# Reading a binding site through single substitutions: a minibinder against hypoxanthine phosphoribosyltransferase

The most distinctive residue of this site is a tryptophan, carried on a strand of the target and within reach of two different helices of the binder. Around it lie a glycine-containing loop, a group of arginines and a few small hydrophobic residues, so one compact surface asks for several kinds of chemistry at once.

The target is hypoxanthine phosphoribosyltransferase from Micromonosporaceae, an enzyme of purine salvage. The binder is a three-helix minibinder of 72 residues. A structure prediction model produced every structure and outcome described here; none was measured.

Target sequence: MDADHVADDLESVLLTEDQIRARVQAVAAEIGKDYADRDIVLVGVLGGAATFTVDLARALESQVEIDWMAIRSYTTGKRASGSVRLLKDLDLDIADRDVIIVETVIQTGLTMSWLIANLRQRGPASIAVAALLRKPDTPEFGVPTYIGFDVPDGLIVGYGLDYRGHYRNLRCAAVLAPHTVR

Starting design: GVEDMTPEEKEEEIEFLVNILQEMIMFYWLISGGKMPYDELAKAAAKYLGLESNPFFPEVAAENYKIYEENR

This is the structural model for those sequences.
């Protein structure tokens, strides 16, 4: 969907389709240089990462396998601030595999930090992180990290990111207007 | 557990489960080349995610279909 179809819902377009496409190619080239002839397992983190995971896989020139994890993070409320629950685990055995964890947006880094620790226990050959978007004040992860764009705070939709089931198919990344969030 | 959840916590859980279901439906639609009917995609995605045994699955399935109809 083009942003013009929902222009009144948006505060701004942060990144155009062309900007995202060019940057995904550049990130894939950086990964390709670092990994050379090694086969890669991409682990897409459900809740927004499917579009970026697929586009990154299609931009890589090496053999790529894709697997998925679904993880619920509880940052507020009664259940336990800072807790993480694994809802869908990997199908692949990642022992001795070169793994890249893929998220579309890193906000607190809590999910990514938990995943790195969890997957390390499974004996992969390496772990890295790829994220299309990084919010301010994210932690360092202690592994190779590939970032598409540093972006400001705000509710970002598009390129697989939704708000209440809408805007996921926007080809750009955009900030929702305050009146749309209410 | 489920019995400890407030209505707000239940709604948030359902929204999250709907979100990951929709994302996996989209992935299956893409890799099938758009040939698979929506109900078959939804069933396959729910099975892959283990959602069919989730206590909230009836609500998740209903909300997912409602959003699908809104986005057609």
């Amino acid at each position: 969907m083009d942003a013009d179809h929902v222009a009144d819902d948006l505060e701004s377009v942060l990144l155009t389709e062309d900007q995202i496409r060019a940057r995904v190619q550049a990130v894939a080239a950086e990964i390709g240089k670092d990994y050379a002839d090694r086969d890669i397992v991409l682990v897409g983190v459900l809740g927004g990462a499917a579009t970026f995971t697929v586009d990154l896989a299609r931009a890589l020139e090496s053999q790529v396998e894709i697997d998925w994890m679904a993880i619920r993070s509880y940052t507020t409320g009664k259940r336990a601030s800072g807790s993480v629950r694994l809802l869908k685990d990997l199908d692949l055995d990642i022992a001795d595999r070169d793994v890249i964890i893929v998220e579309t947006v890193i906000q607190t880094g809590l999910t990514m930090s938990w995943l790195i620790a969890n997957l390390r226990q499974r004996g992969p050959a390496s772990i890295a992180v790829a994220a299309l978007l990084r919010k301010p004040d994210t932690p360092e992860f202690g592994v190779p990290t590939y970032i598409g764009f540093d972006v400001p705070d705000g509710l970002i939709v598009g390129y697989g990111l939704d708000y209440r089931g809408h805007y996921r198919n926007l080809r750009c990344a955009a900030v929702l207007a305050p009146h749309t969030v209410r | 557990g489920v019995e400890d959840m407030t209505p707000e916590e239940k709604e948030e859980e359902i929204e999250f489960l709907v979100n990951i279901l929709q994302e996996m439906i989209m992935f299956y639609w893409l890799i099938s080349g758009g040939k698979m009917p929506y109900d078959e995609l939804a069933k396959a995605a729910a099975k892959y995610l283990g959602l069919e045994s989730n206590p909230f699955f009836p609500e998740v399935a209903a909300e997912n279909y409602k959003i699908y109809e809104e986005n057609r």

The tryptophan is the target's W68. In the starting model, the binder's M24 and F27 (helix 1) and Y48 (helix 2) rested against it. Elsewhere on helix 1, E12 and E13 faced the target's arginines, F16 and I20 covered hydrophobic surface, and E23 reached the loop at G47 and G48. Helix 3 touched the target's G165 and H166 through I67 and N71. Each design below is compared with the parent, meaning the best design up to that point.

## N19Y

N19, on helix 1, hydrogen-bonded to the target's R168. The substitution replaced its small amide with a large aromatic ring. Predicted affinity fell sharply, and the parent was kept. The model did not settle on a placement for this complex, so there were no new contacts to read. A likely reason is size: tyrosine is much bulkier than asparagine and may not fit where N19 sat.

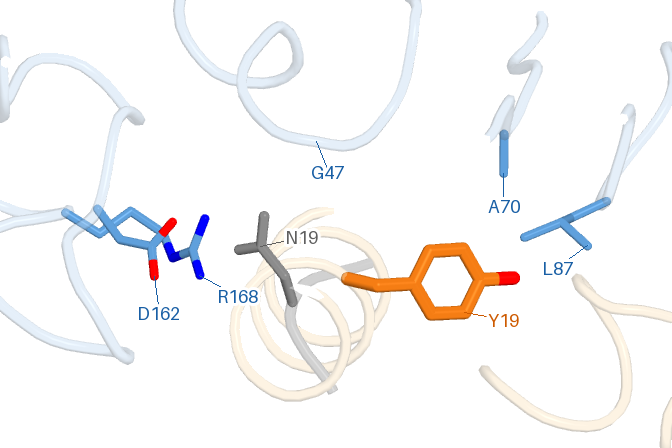
N19Y modelled onto the parent's pose, with the old side chain in gray, the new one in orange and target residues G47, A70, L87, D162 and R168 in blue. Dashes in these pictures mark polar contacts in a single prediction; only those that persist from model to model count as bonds in the text.

## F27N/Y48R

Two positions changed together. F27 on helix 1 lay against the target's V54 and W68; Y48 on helix 2 lay against W68 and K88 and hydrogen-bonded to K88 and D91. The design came out far behind in the prediction, and the parent stood. With no dependable pose, neither new side chain could be assigned contacts. Asparagine removes hydrophobic surface and arginine brings positive charge near K88; either could have contributed, and this design cannot separate them.

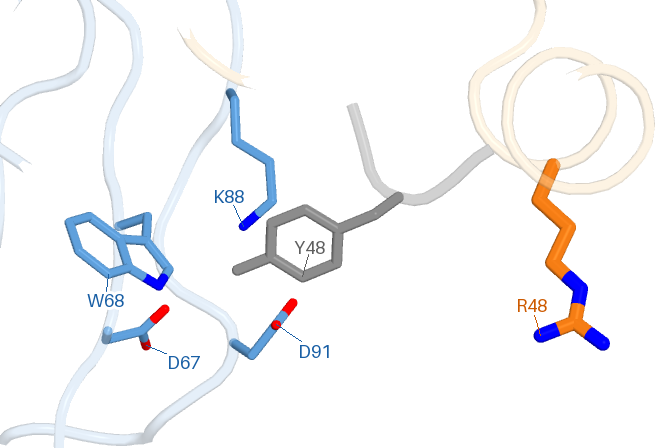
The Y48R half of F27N/Y48R, modelled onto the parent's pose near target residues D67, W68, K88 and D91.

## F27M

Here F27 changed alone, from an aromatic ring to a flexible, still hydrophobic side chain. The prediction could not tell the design from its parent, which was retained. M27 kept its contact with the target's V54 and gained A50, but gave up W68. The position seems to accept another sizeable hydrophobic side chain, even without the aromatic ring.

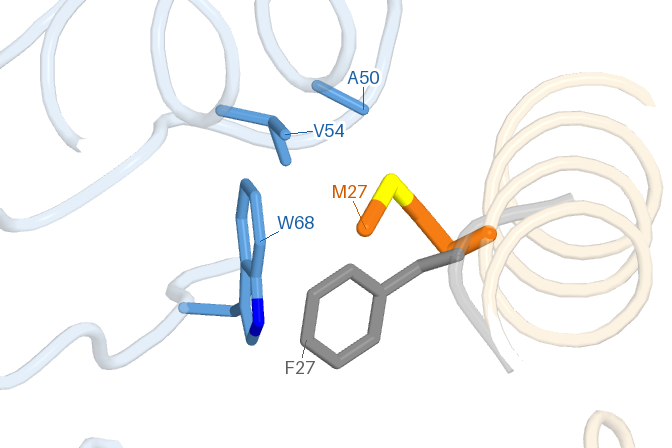
F27M beside target residues A50, V54 and W68.

## E13K

E13, on helix 1, formed salt bridges with the target's R72 and R85 and a hydrogen bond to Y74. Lysine reverses its charge. The predicted effect was strongly negative, and the parent was unchanged. The complex had no reliable modelled arrangement. Charge offers a plain explanation: a positive side chain facing two arginines would be repelled where the glutamate was attracted.

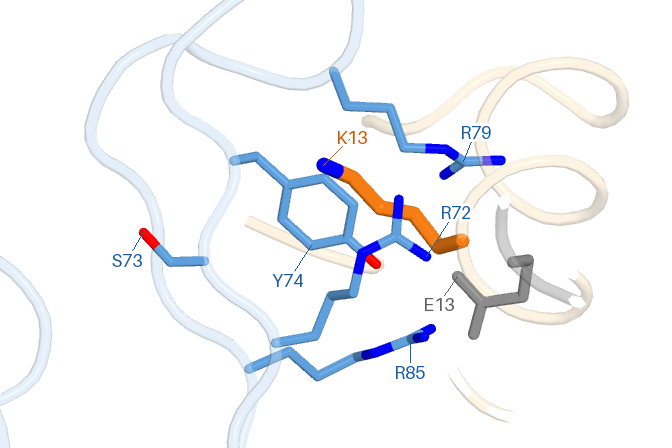
E13K modelled onto the parent's pose, facing target residues R72, S73, Y74, R79 and R85.

## E23K

E23 sat further along helix 1, against the target's L46, G47, G48 and A50, and its side chain hydrogen-bonded to the backbone of G47, G48, A49 and A50. With lysine in its place, predicted affinity dropped by a large margin, and E23 stayed in the parent. The new side chain still touched G47 and G48 and formed a salt bridge with D162, but it lay close to the like-charged R168 and lost the backbone hydrogen bonds. Elsewhere, Q22, F27 and L30 gained contacts with R168, I66 and V54, while E13 lost its bond to Y74 and N71 its bond to H166. The new salt bridge probably did not make up for the lost loop bonds.

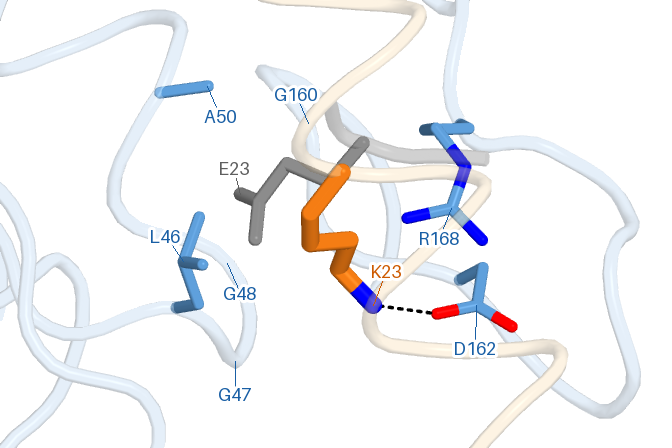
E23K among target residues L46, G47, G48, A50, G160, D162 and R168.

## Y48N

Y48 was now tested alone. Its ring touched the target's W68 and K88, and it hydrogen-bonded to K88 and D91; asparagine is polar but much smaller. The result was a tie within the prediction, and the parent kept its tyrosine. N48 made only marginal contact with K88 and D91. The modelled interface apparently did not depend heavily on the tyrosine's contacts.

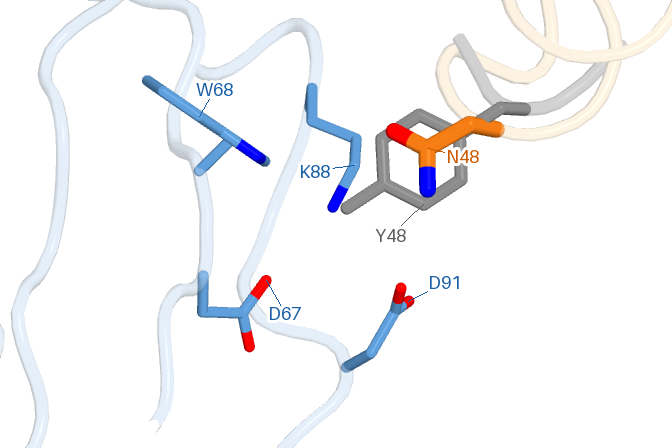
Y48N near target residues D67, W68, K88 and D91.

## E13Q

This substitution kept nearly the size of E13 but removed the negative charge that paired with the target's R72 and R85. The design ranked far behind the parent, which carried on with E13. Again the model gave no trustworthy placement. Since glutamine is so close to glutamate in size, the lost charge is the likeliest cause.

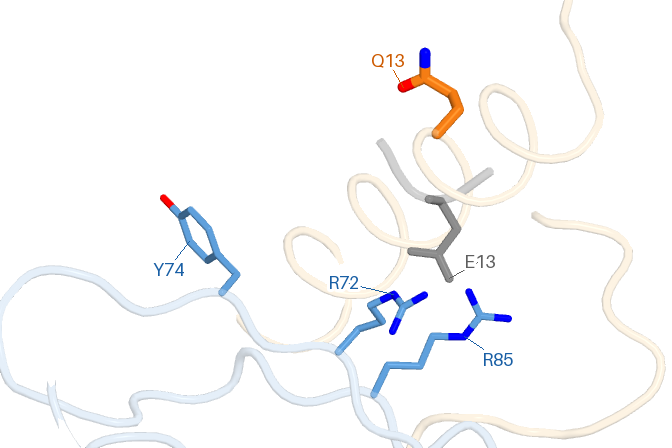
E13Q near target residues R72, Y74 and R85.

## L49F

L49, on helix 2, made only slight contact with the target's L46, L87 and K88. Phenylalanine offered a larger hydrophobic surface. The predicted effect was negative, though not drastic, and L49 was retained. F49 did gain firmer contact with L46 and K88, while neighboring Y48 lost its contact with W68. That loss is a doubtful explanation, because Y48N gave up the same contact at no evident cost; the contacts do not settle the matter.

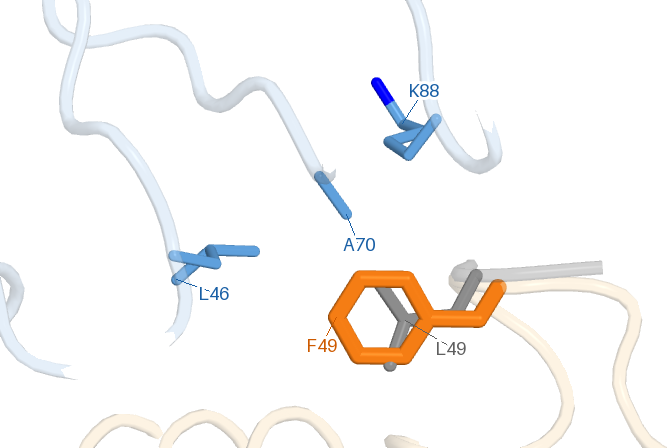
L49F beside target residues L46, A70 and K88.

## F16W/M26L

Two helix 1 residues changed together. F16 lay against the target's I71, R72 and L87, and M26 against R168. This design came out ahead in the prediction and became the new parent, carrying W16 and L26 forward. W16 kept the earlier contacts and added A70; L26 still touched R168. L30 gained contact with V54, while E13 lost its hydrogen bond to Y74. The broader aromatic surface of tryptophan may have helped, but the two substitutions were never separated, so neither can claim the gain.

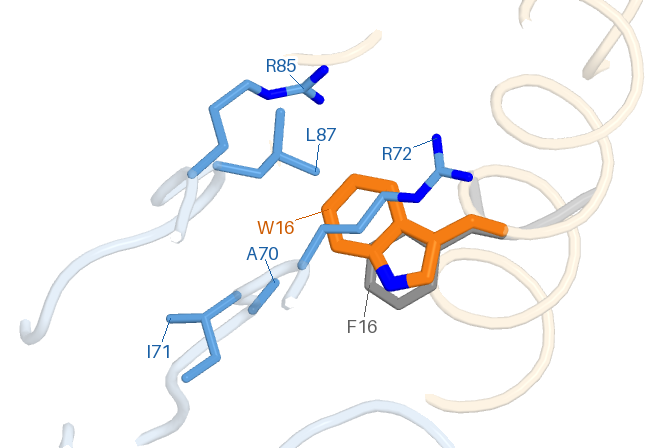
The F16W half of F16W/M26L, with target residues A70, I71, R72, R85 and L87.

## E23L/Y48K

In the new parent, E23 still hydrogen-bonded to the backbone of the target's G47, G48, A49 and A50, and Y48 still met W68, K88 and D91. Leucine and lysine replaced them. Predicted affinity fell steeply, and neither substitution was kept. The model could not place the complex with confidence. Leucine cannot form side-chain hydrogen bonds to the loop, which probably hurt, although the contribution of K48 remains unresolved.

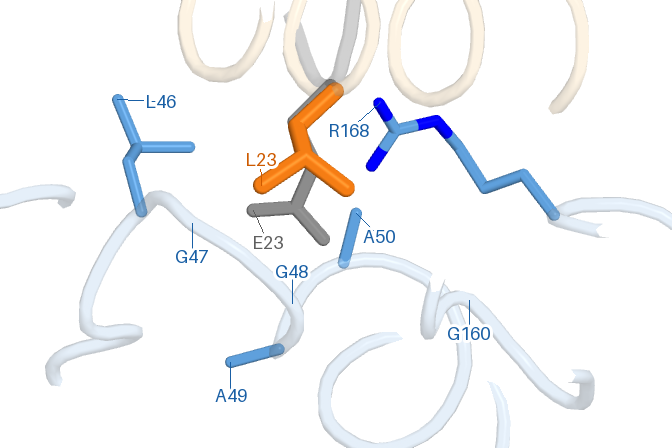
The E23L half of E23L/Y48K, modelled onto the parent's pose near target residues L46, G47, G48, A49, A50, G160 and R168.

## K43A

K43, on helix 2, had no steady contact with the target. Alanine removed its charge and most of its length. The design matched its parent in the prediction, and the parent was left as it was. A43 made no steady contact either, which is consistent with a position outside the working interface.

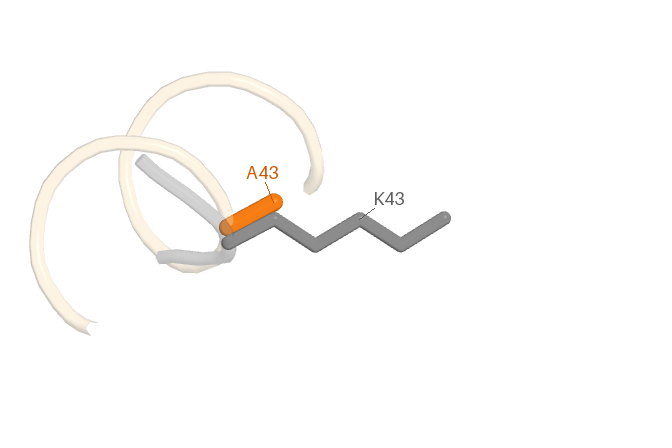
K43A on helix 2, with no target residue close enough to be drawn.

## E12V

E12, near the start of helix 1, formed a salt bridge with the target's R72. Valine is uncharged and hydrophobic. The predicted effect was negative and large, so E12 remained. No confident arrangement emerged for the complex. Valine cannot pair with an arginine, and the loss of that charge is the simplest reading.

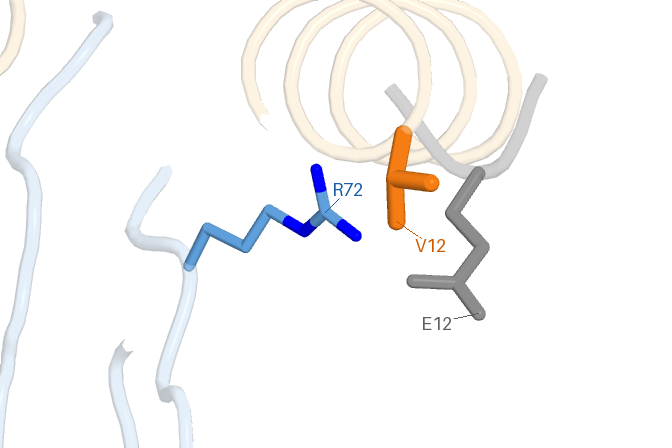
E12V modelled onto the parent's pose, facing target residue R72.

## E12N/I67T

E12 changed again, this time to a neutral polar residue, along with I67 on helix 3, which lay against the target's G165. The pair fell far behind the parent, and both original residues stayed. Its binding pose was too uncertain to interpret. Loss of the charge at position 12 fits the result, but the smaller, more polar T67 may also have played a part.

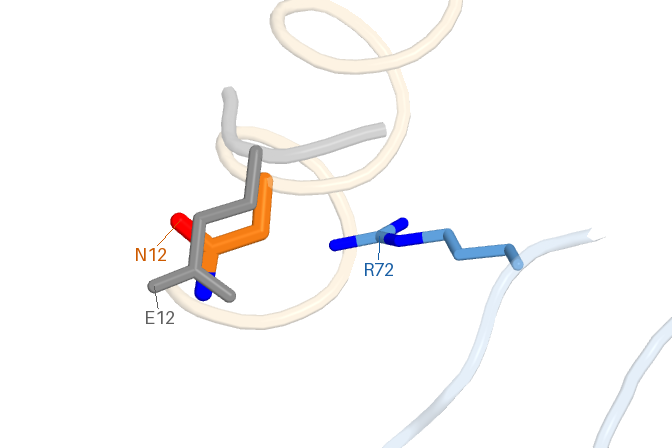
The E12N half of E12N/I67T, modelled onto the parent's pose near target residue R72.

## E12H/E23I

Both glutamates were replaced at once: E12, paired with the target's R72, and E23, bonded to the backbone of the loop from G47 to A50. The design was predicted to bind less well than the parent, which was kept. H12 only grazed R72. I23 touched L46, G47, G48 and R168 but made no loop hydrogen bonds, and L26 exchanged its contact with R168 for one with A50. Losing two acidic side chains probably outweighed the added hydrophobic contact, in shares that cannot be assigned.

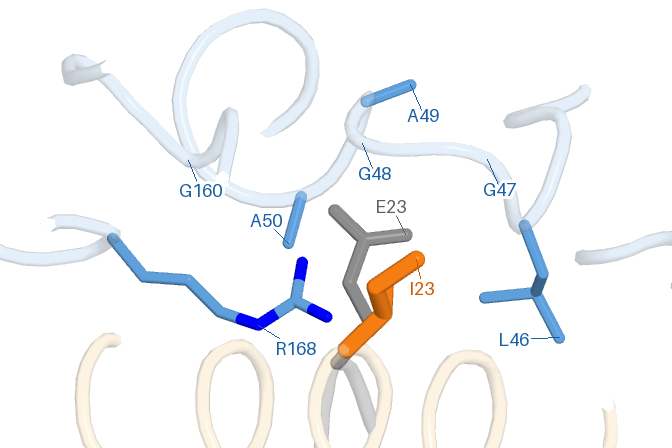
The E23I half of E12H/E23I, with target residues L46, G47, G48, A49, A50, G160 and R168.

## F27G

F27 still rested on the target's V54 and W68. Glycine left the position with no side chain. The design came out far behind in the prediction, and F27 was retained. G27 had only slight contact with A50. L30 shifted from V54 to T51, Y48 lost its hydrogen bond to D91, and E70 lost one to H166. The missing hydrophobic surface is a likely cause, given that methionine had been tolerated here.

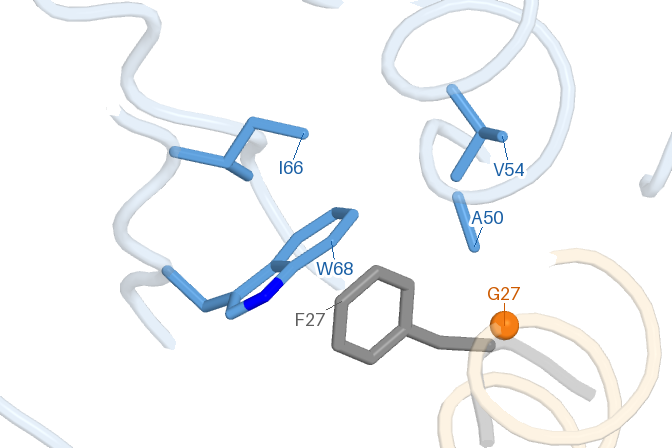
F27G near target residues A50, V54, I66 and W68.

## E23D

Aspartate keeps the negative charge of E23 on a shorter side chain. The parent's E23 touched the target's G47, G48 and A50 and hydrogen-bonded to the backbone from G47 to A50. Predicted affinity rose, and D23 was carried forward in a new parent. It kept all four backbone hydrogen bonds and also touched L46 and A49. L26 gained contact with A50, and Y48 with D91. The shorter acid may simply fit more closely against this loop.

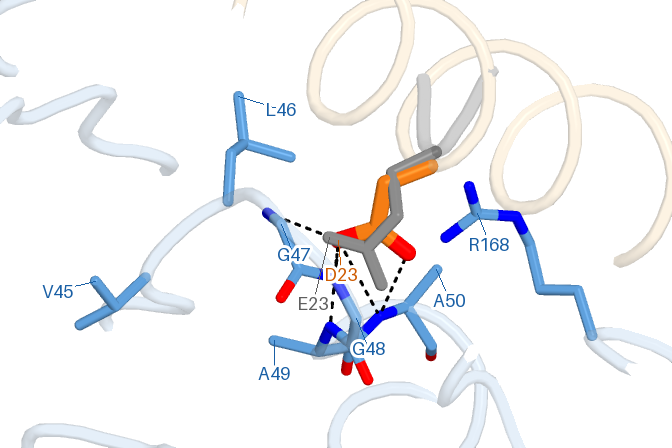
E23D against target residues V45, L46, G47, G48, A49, A50 and R168.

## E9H

E9, near the beginning of helix 1, lay against the target's R79. Histidine replaced its acidic side chain. The prediction showed no clear difference, and the parent kept E9. H9 had no steady contact with the target. L17 and L51 gained contact with L87, while D23 lost its contact with A49. Position 9 appears to contribute little.

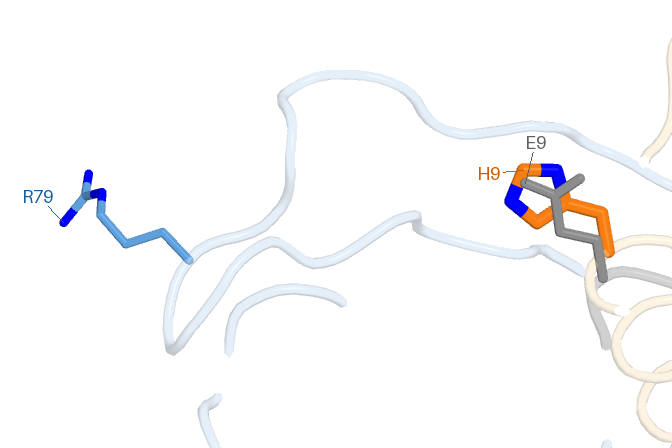
E9H near target residue R79.

## The best design

The best design was therefore the parent that carried F16W, M26L and E23D, predicted to bind far better than the starting design.

Final design: GVEDMTPEEKEEEIEWLVNILQDMILFYWLISGGKMPYDELAKAAAKYLGLESNPFFPEVAAENYKIYEENR

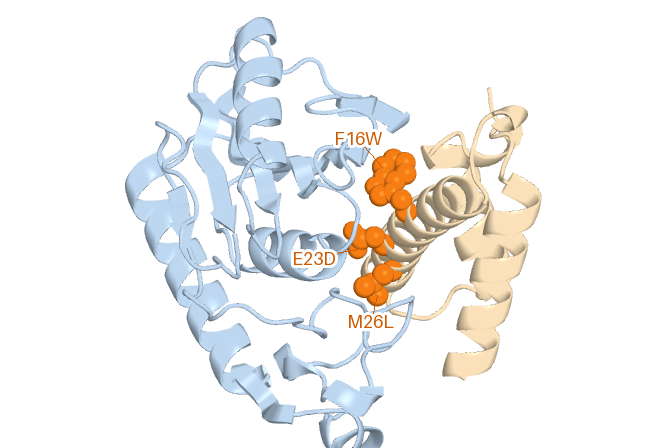
The whole final complex, with the target in pale blue, the binder in pale orange and the side chains that differ from the start as orange spheres.

## What this target wants from a binder

The predictions favor a first helix that carries most of the interface. Its clearest demand is negative charge facing the target's arginines. At position 13, both a neutral and a positive replacement failed badly, so glutamate is favored opposite R72 and R85. Position 12 also favors glutamate: valine alone was costly, and the other replacements lost ground in combination with a second change. In the final model E12 pairs with R79 rather than R72, so its exact partner is less certain than its charge.

Position 23 favors a short acidic side chain that hydrogen-bonds to the loop backbone from G47 to A50. Aspartate improved on glutamate; lysine was poor alone, and leucine and isoleucine were poor in company. Position 27 favors a sizeable hydrophobic residue against V54, with phenylalanine and methionine about equal and glycine to be avoided. Tryptophan at 16 and leucine at 26 are favored as a pair, over A70, I71, R72 and L87 and near R168. At 19, asparagine is favored over a bulky tyrosine.

Helix 2 is more forgiving. Asparagine could replace Y48 without evident loss, while arginine and lysine there were tried only alongside other changes. Leucine is preferred to phenylalanine at 49, for reasons the contacts leave open. Positions 9 and 43 offer little leverage. On helix 3, I67, E70 and N71 meet G165 and H166 in the final model, but no substitution tested any of them alone, so their importance remains an open question.